Target, a lipocalin-like domain-containing protein: MDRAKALLGQWKYAAITTDRAVDINGDGIVNIDLYNTQEMQQCLKDNITSFSERGENQKGSYSLNENSLPCSEDSEFTNVEQDNYELINDNSIIRFDNRNEMRIVEMTKERFVVDTDDVLGGKSVIVTITYVK

Starting design, an 89-residue minibinder: QPLLTAEEVANIIKNEYNKAQGRIAISRVLIYVRVILEEDEDYYYFKVFEEDYALGEPEVEVMEVIIPKDLSEEEAKERVREYLEELSQ

Predicted starting complex, target first:
């Protein structure tokens, strides 16, 4: 499978988990599942992740945009996050200019899973994200 | 005449600000960095806010930056970093 071509397009979150339980919404309850619990607001879960090519010998474009359920009605731009990306290490890692890399755990045309390092709720964690088309 | 669009400059501001805050992966999308933009012929005027959707806290203005429209991407990054350096003092 050509992972560089499979990655292209728009993806939705389907799962977001951590390797250590965290409390990110401040309710005093820790969870390893962020997506299926109250740890994340629905407007954050509704965002769309996009990967696109720019052209020959250029880094790709990564964006995170608000969808039909925005977190704020008065947002100047729907773009939450924008970055440049490239695939490295035999197309097993998505490297960004401005954020931590994503390590590809599995990928098909309709689904991919990544790991990334982060700090959530004051803890260093590995976050596993599942994307679907 | 501008080398960068307002949205391109806004994204530079967001990236530089989040890096300065140590937000490196999903942590940077739980706290939105939002901007209010005004402009004239020569400048973009940004007011920059944080809104914490994890904790549900109200929007807080964190800085104001003025970016000349004729700056390159690297020049705009450096200008934003200068504003961020002043905040850290």
């Amino acid at each position: 499978m050509d992972r560089a071509k499979a990655l292209l397009g728009q993806w939705k979150y389907a799962a977001i988990t951590t390797d250590r339980a965290v409390d990110i919404n401040g309710d005093g309850i820790v969870n390893i599942d962020l997506y299926n619990t109250q740890e994340m607001q629905q407007c954050l879960k509704d965002n769309i992740t996009s990967f696109s090519e720019r052209g020959e010998n250029q880094k790709g474009s990564y964006s995170l945009n608000e969808n039909s359920l925005p977190c704020s009605e008065d947002s100047e731009f729907t773009n939450v996050e924008q970055d440049n990306y490239e695939l490295i290490n035999d197309n097993s890692i998505i490297r960004f200019d401005n954020r931590n890399e994503m390590r590809i755990v599995e990928m098909t045309k309709e689904r991919f899973v990544v790991d990334t390092d982060d700090v959530l709720g004051g803890k260093s964690v590995i976050v596993t994200i599942t994307y679907v088309k | 005449q501008p080398l960068l669009t307002a949205e391109e400059v806004a994204n530079i501001i967001k990236n530089e600000y989040n890096k300065a805050q140590g937000r490196i992966a999903i942590s940077r999308v739980l706290i939105y960095v939002r901007v209010i933009l005004e402009e004239d012929e020569d400048y973009y005027y940004f007011k920059v806010f944080e809104e914490d959707y994890a904790l549900g806290e109200p929007e807080v203005e964190v800085m104001e930056v003025i970016i000349p429209k004729d700056l390159s991407e690297e020049e705009a990054k450096e200008r934003v970093r200068e504003y961020l350096e002043e905040l850290s003092q």

The site spans strands, loops and a short helical stretch of the target. Binder helix 1 runs along target F77, N79, Q82 and N98, while helix 2 meets hydrophobic I16, L64, L120 and V127 and acidic E81 and D118. Binder strand 1 and the loop around Y53 cover target Q41, L44, E66 and C71.

Every structure and outcome here is a computational prediction, not a laboratory measurement. A script chooses the substitutions, and each trial is made on the best design so far, called the working design.

## Trial 1: R34S

Binder R34, in strand 1, forms a salt bridge with target E66, rests on S72 and hydrogen-bonds to S75. The R34S variant is predicted to bind about the same and is not kept. Serine only grazes S72 and S75, but binder V35 and Y53 gain hydrogen bonds to the target backbone, which may offset the lost salt bridge.

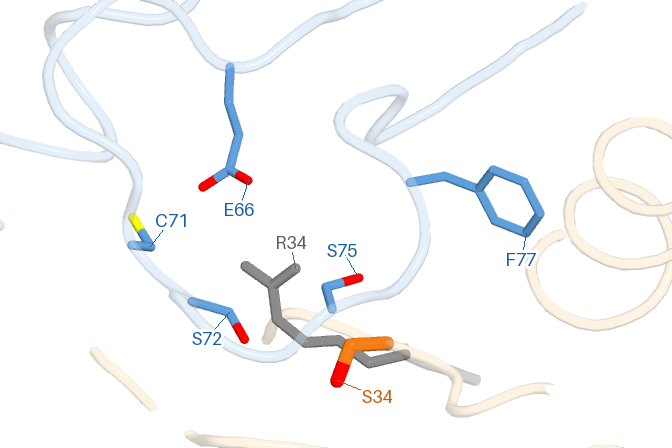
R34S near target E66, S72 and S75, with the old side chain gray, the new one orange and target residues blue. Each close-up shows one of several predicted models, with close polar atoms joined by dashes; some don't hold up in repeat predictions, and the text doesn't count them.

## Trial 2: R34Y

The same arginine, paired with target E66, becomes an aromatic residue. With R34Y, the binder is expected to engage the target much as before, so R34 stays. The ring lies against target S72, D74 and S75, and binder Y32 switches its hydrogen bond from target N47 to E66. This rearrangement plausibly compensates for the missing charge.

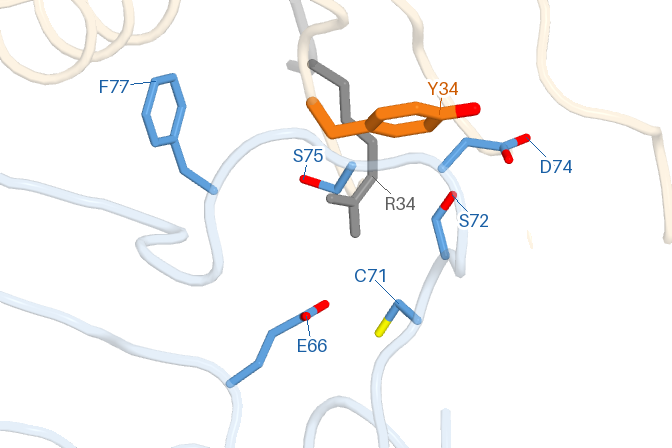
R34Y beside target E66, S72, D74 and S75.

## Trial 3: A25R

Binder A25 sits in the loop before helix 2, against target D118. A25R is modelled as a probably neutral change and is not carried forward. The arginine leans on target N100 and forms no salt bridge, despite the acidic residues nearby.

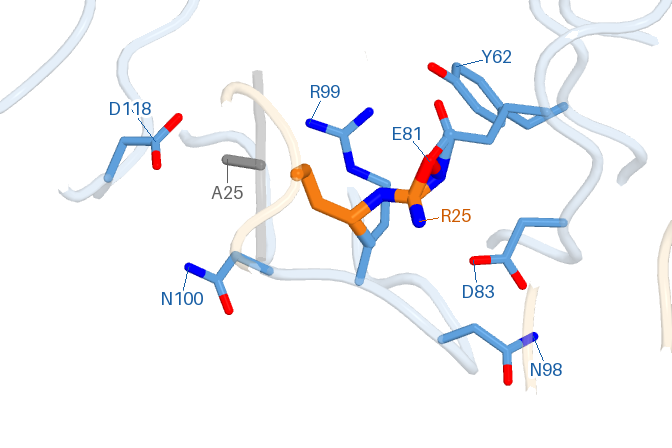
A25R among target E81, N100 and D118.

## Trial 4: L55E

Binder L55 is a loop residue resting on target N25. Judged against the working design, L55E confers little change in predicted binding, and leucine stays. Glutamate only brushes N25 and G26, suggesting that the leucine contact contributes little.

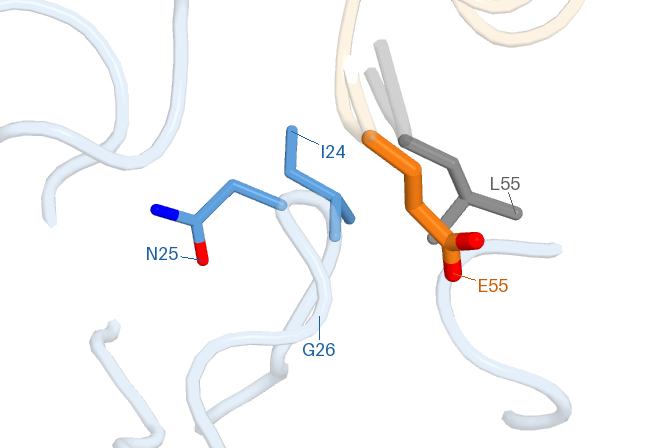
L55E next to target I24, N25 and G26.

## Trial 5: N11T+A25H+V35H

In helix 1, binder N11 hydrogen-bonds to target N79 and touches Q82. Binder A25 meets target D118, and V35 in strand 1 meets target F77. This variant is predicted to bind far worse and is dropped. It cannot be placed reliably on the target, so its contacts are unknown. Shortening a hydrogen-bonding side chain or making a hydrophobic contact polar could be costly, but no substitution can be singled out.

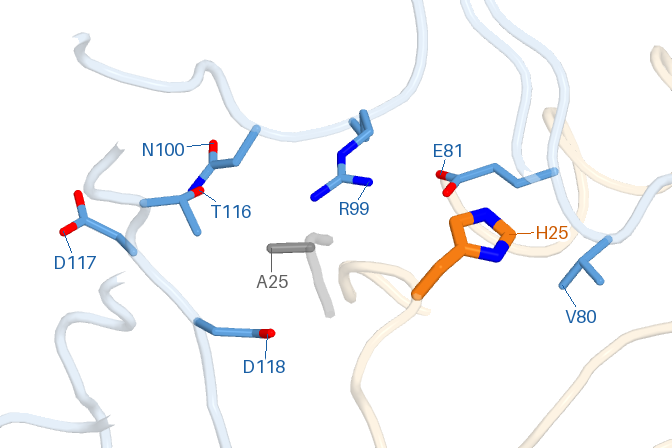
A25H laid onto the earlier design's pose, near target R99, N100 and D118.

## Trial 6: E7Q

Binder E7, in helix 1, lies against target F77. With E7Q, the binder is expected to bind less readily, so E7 stays. Glutamine still touches F77, but binder R28 and V29 lose their packing against target E81. The same losses are harmless in trial 3, so the contacts do not explain this result.

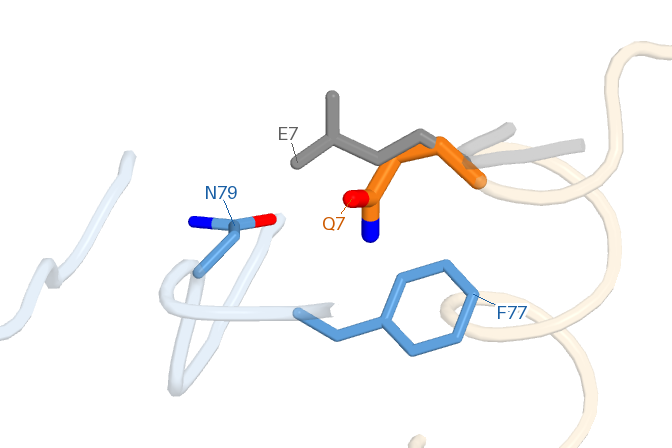
E7Q beside target F77 and N79.

## Trial 7: A25G

This substitution removes the binder methyl group that touches target D118. The prediction marks A25G as probably a better binder, and it enters the working design. Glycine barely reaches target R99, D117 and D118, and binder E59 no longer sits near the like charge of target D74. Glycine's backbone freedom may ease the turn into helix 2, something neither alanine nor arginine offers.

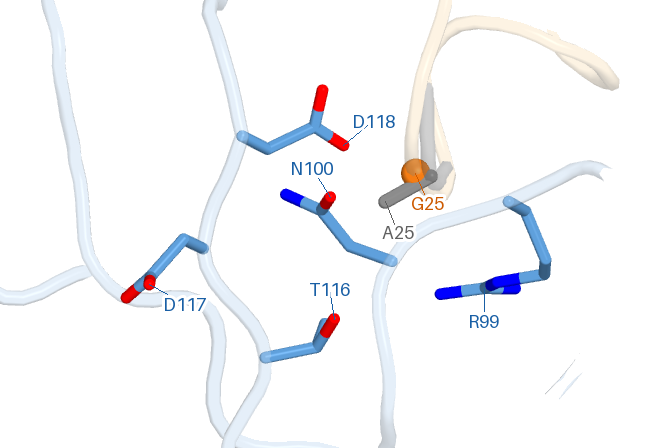
A25G near target R99, D117 and D118.

## Trial 8: N15D

Binder N15, in helix 1, hydrogen-bonds to the backbone of target Q82 and touches N98. Against the working design, N15D confers diminished predicted binding and is set aside. Aspartate keeps the N98 contact but loses the hydrogen bond, probably because a carboxylate cannot donate to a backbone carbonyl as an amide can.

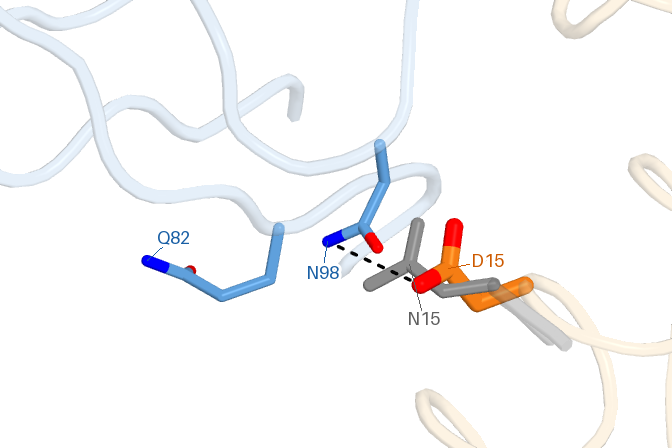
N15D with target Q82 and N98.

## Trial 9: N15E+Y53D+A54G

Binder N15, the partner of target Q82, changes along with two loop residues. Y53 makes a backbone hydrogen bond to target Q41 and covers Q41, L44 and C71, while A54 touches target I24. For this variant, the modelled interface is far worse, and nothing is kept. E15 hydrogen-bonds to target N98, but D53 and G54 merely skim target N25. Losing the loop's grip and the Q82 bond probably hurts, though their shares cannot be separated.

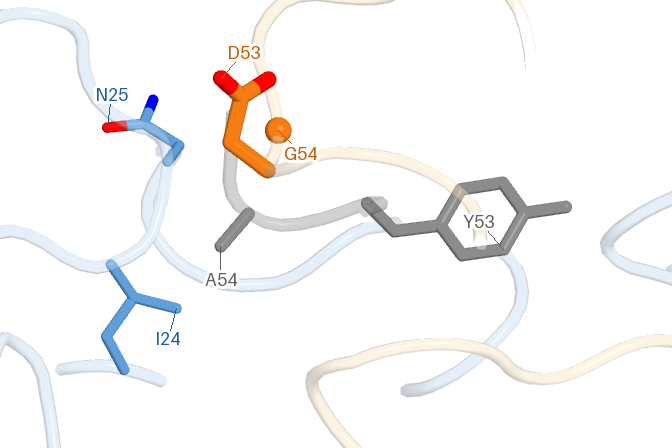
Y53D+A54G near target I24 and N25, with the old binder laid onto the new pose.

## Trial 10: I24K+L37V+Y43G

Binder I24, in a loop, rests on target N100 and shares a backbone hydrogen bond with it. L37 in strand 1 grazes target E76, and Y43 in strand 2 has no consistent target contact. The binder is now predicted to bind more readily, and all three substitutions join the working design. K24 preserves the N100 contacts, V37 settles against target E76 and F77, and G43 stays off the interface. The added packing is a plausible cause, but no variant isolates it.

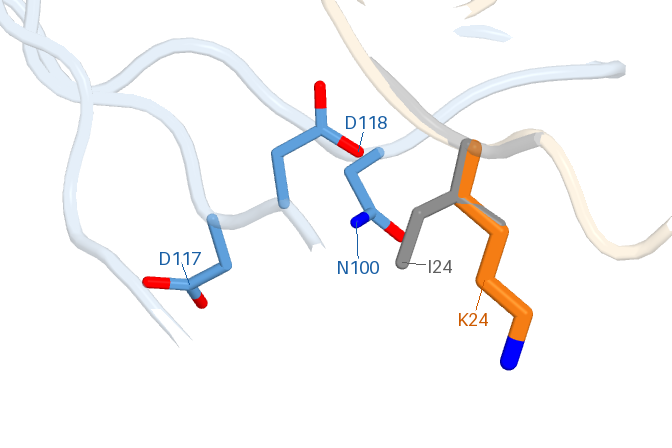
I24K near target N100, D117 and D118.

## Trial 11: R34A

In the working design, binder R34 now touches target S72 and D74 and hydrogen-bonds to S75 and the D74 backbone. R34A is computed to be a far worse binder and is discarded. No dependable placement emerges. Arginine, serine and tyrosine can all hydrogen-bond through their side chains, whereas alanine cannot, which may matter. However, serine makes little contact in trial 1, and the surrounding design has since changed, so the cause remains uncertain.

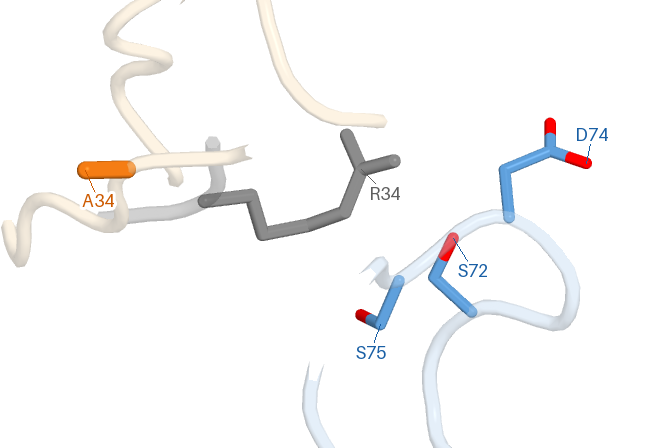
R34A laid onto the earlier design's pose, beside target S72, D74 and S75.

## Trial 12: V29I

Binder V29, in helix 2, contacts target L64, V80 and E81. Compared with the working design, V29I leaves predicted binding about the same and is not adopted. Isoleucine retains only L64, and binder S27 loses its hydrogen bonds to target D118. The extra carbon appears to buy no useful packing.

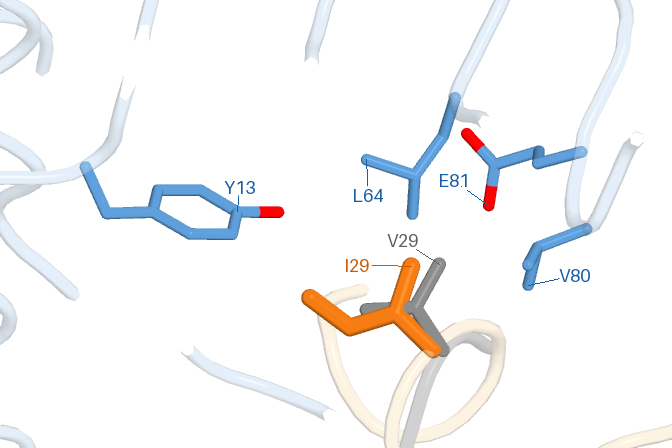
V29I among target Y13, L64, V80 and E81.

## Trial 13: Y32F

Binder Y32, in strand 1, nestles among target L44, E66, C71 and V80 and hydrogen-bonds to N47. The Y32F variant is predicted to bind worse, so tyrosine stays. Phenylalanine keeps only the V80 contact. The hydroxyl probably both supplies a hydrogen bond and holds the ring against its other neighbours.

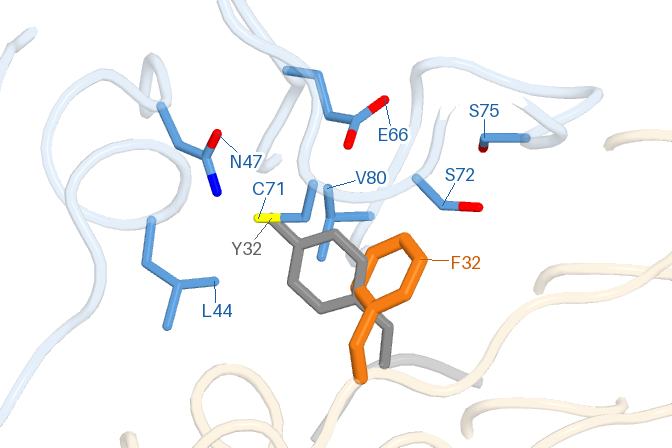
Y32F among target L44, N47, E66, C71 and V80.

## Trial 14: Y53L

The ring of binder Y53 covers target Q41, L44 and C71. With Y53L, the binder is expected to bind much as before, and the working design is unchanged. Leucine reaches the same residues and keeps the backbone hydrogen bond to Q41, suggesting that hydrophobic bulk is enough here without an aromatic ring.

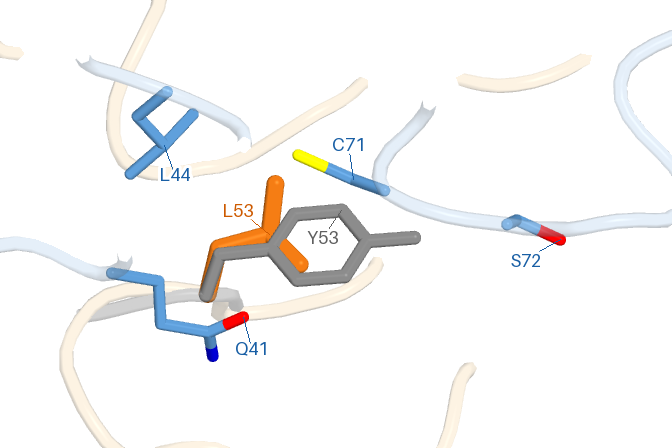
Y53L against target Q41, L44 and C71.

## Trial 15: E7P

Proline replaces binder E7, next to target F77 near the start of helix 1. E7P is modelled as probably a worse binder and is dropped. Proline still touches F77, while binder V37 loses target E76. Both glutamine and proline remove the negative charge, so that charge may matter even without a salt bridge to the target.

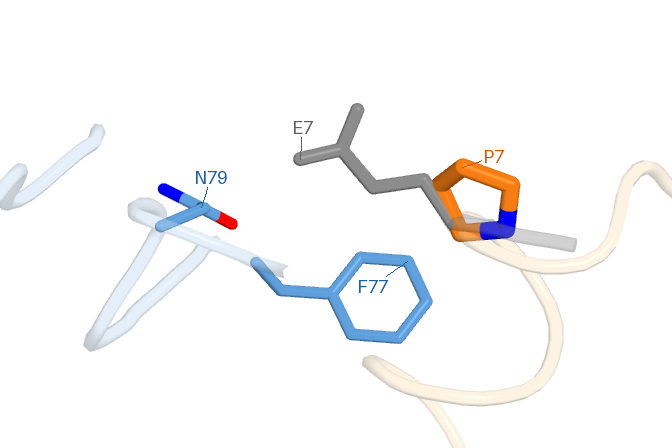
E7P beside target F77 and N79.

## Trial 16: I26K+Y53S+G56Q

Binder I26, in helix 2, fits against target I16, L120 and V127, with a backbone hydrogen bond to D118. Binder Y53 covers target Q41, L44 and C71, and loop residue G56 grazes Q41. Against the working design, this combination greatly diminishes predicted binding and is rejected. K26 touches only target V119, S53 keeps just its backbone bond, and Q56 makes no lasting contact. Putting a charge at one hydrophobic patch while stripping bulk from another is a likely cause, though neither is tested alone.

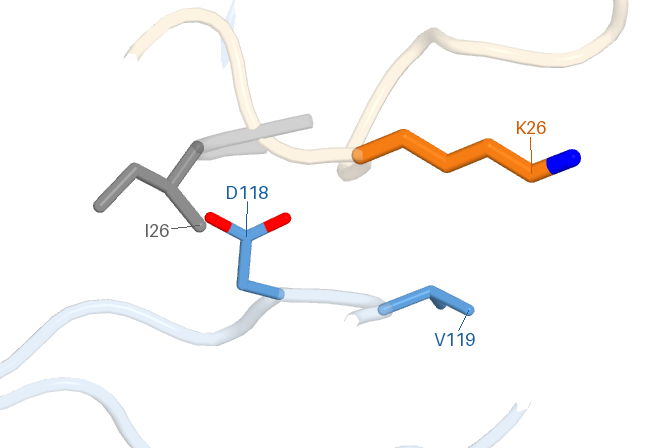
I26K near target D118 and V119, with the old binder laid onto the new pose.

## Trial 17: A54Q

Binder A54 makes a small loop contact with target I24. The A54Q variant shows about the same predicted binding and is not kept. Glutamine reaches target N25, M40 and L44 and hydrogen-bonds to the Q41 backbone, but binder Y53 loses its packing on Q41. The gains and losses may cancel.

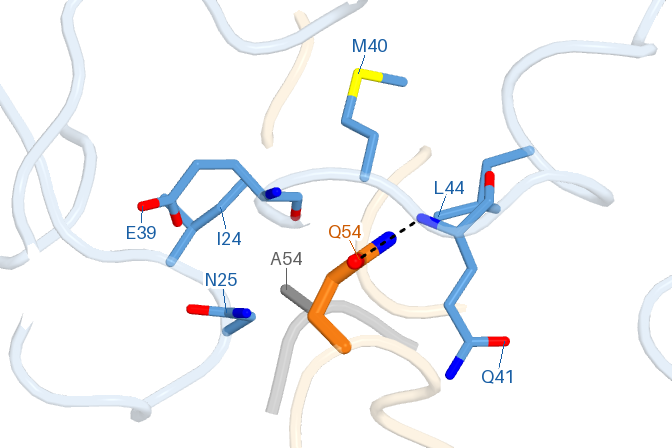
A54Q among target I24, N25, M40, Q41 and L44.

## Trial 18: V29A

Binder V29, against target L64, V80 and E81, is trimmed to alanine. The binder is now predicted to bind more readily, and V29A is kept. Alanine only brushes target Y13, L44 and L64, while binder I26 gains target I129. A smaller side chain may let helix 2 settle more favorably, although the neutral V29I result argues against simple crowding.

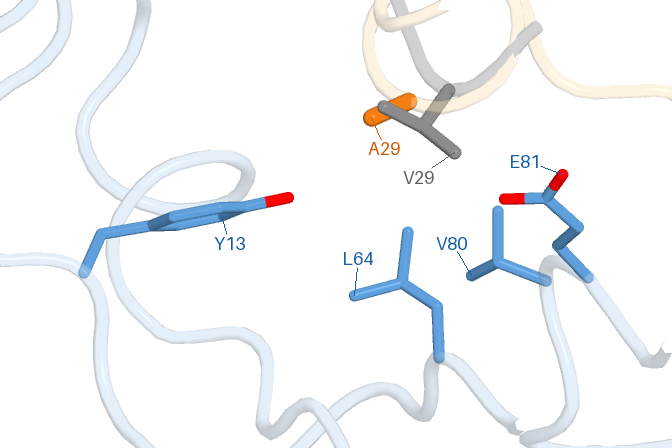
V29A among target Y13, L64, V80 and E81.

## The final design

The best design overall carries I24K+A25G+V29A+L37V+Y43G. It is predicted to bind far better than the starting design, and its interface is modelled with confidence.

Final sequence: QPLLTAEEVANIIKNEYNKAQGRKGISRALIYVRVIVEEDEDGYYFKVFEEDYALGEPEVEVMEVIIPKDLSEEEAKERVREYLEELSQ

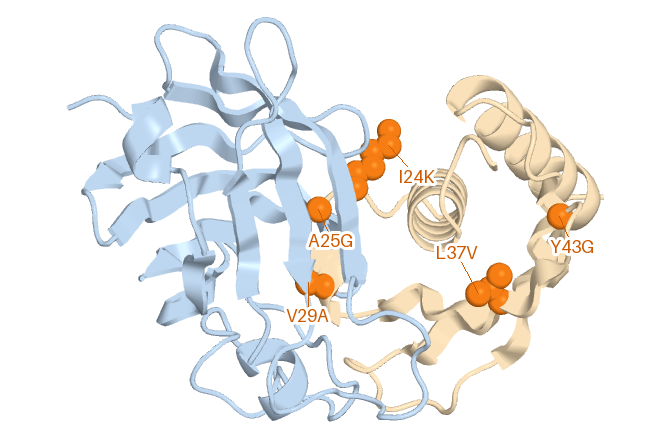
The final complex, with the target pale blue, the binder pale orange and the side chains that differ from the start as orange spheres.

## What this target wants

The predictions favor hydrophobic anchors bordered by hydrogen bonds. Binder I26 covers target I16, L120, V127 and I129, while neighbouring S27 and R28 engage target D118 and E81. Binder position 32 favors tyrosine with its hydroxyl, and position 53 accepts tyrosine or leucine against target L44 and C71. In helix 1, glutamate is favored at 7 and a hydrogen-bond-donating asparagine at 15.

Around helix 2, small residues do best, with glycine at binder 25 and alanine at 29. Valines at binder 35 and 37 meet target F77, though V37 is supported only together with K24 and G43. Binder positions 54 and 55 tolerate the polar replacements tried singly.

The predictions argue against alanine at binder 34, phenylalanine at 32, aspartate at 15, and glutamine or proline at 7. Less directly, because the evidence comes from combined substitutions, they also discourage a charge at 26 and a short polar side chain at 53.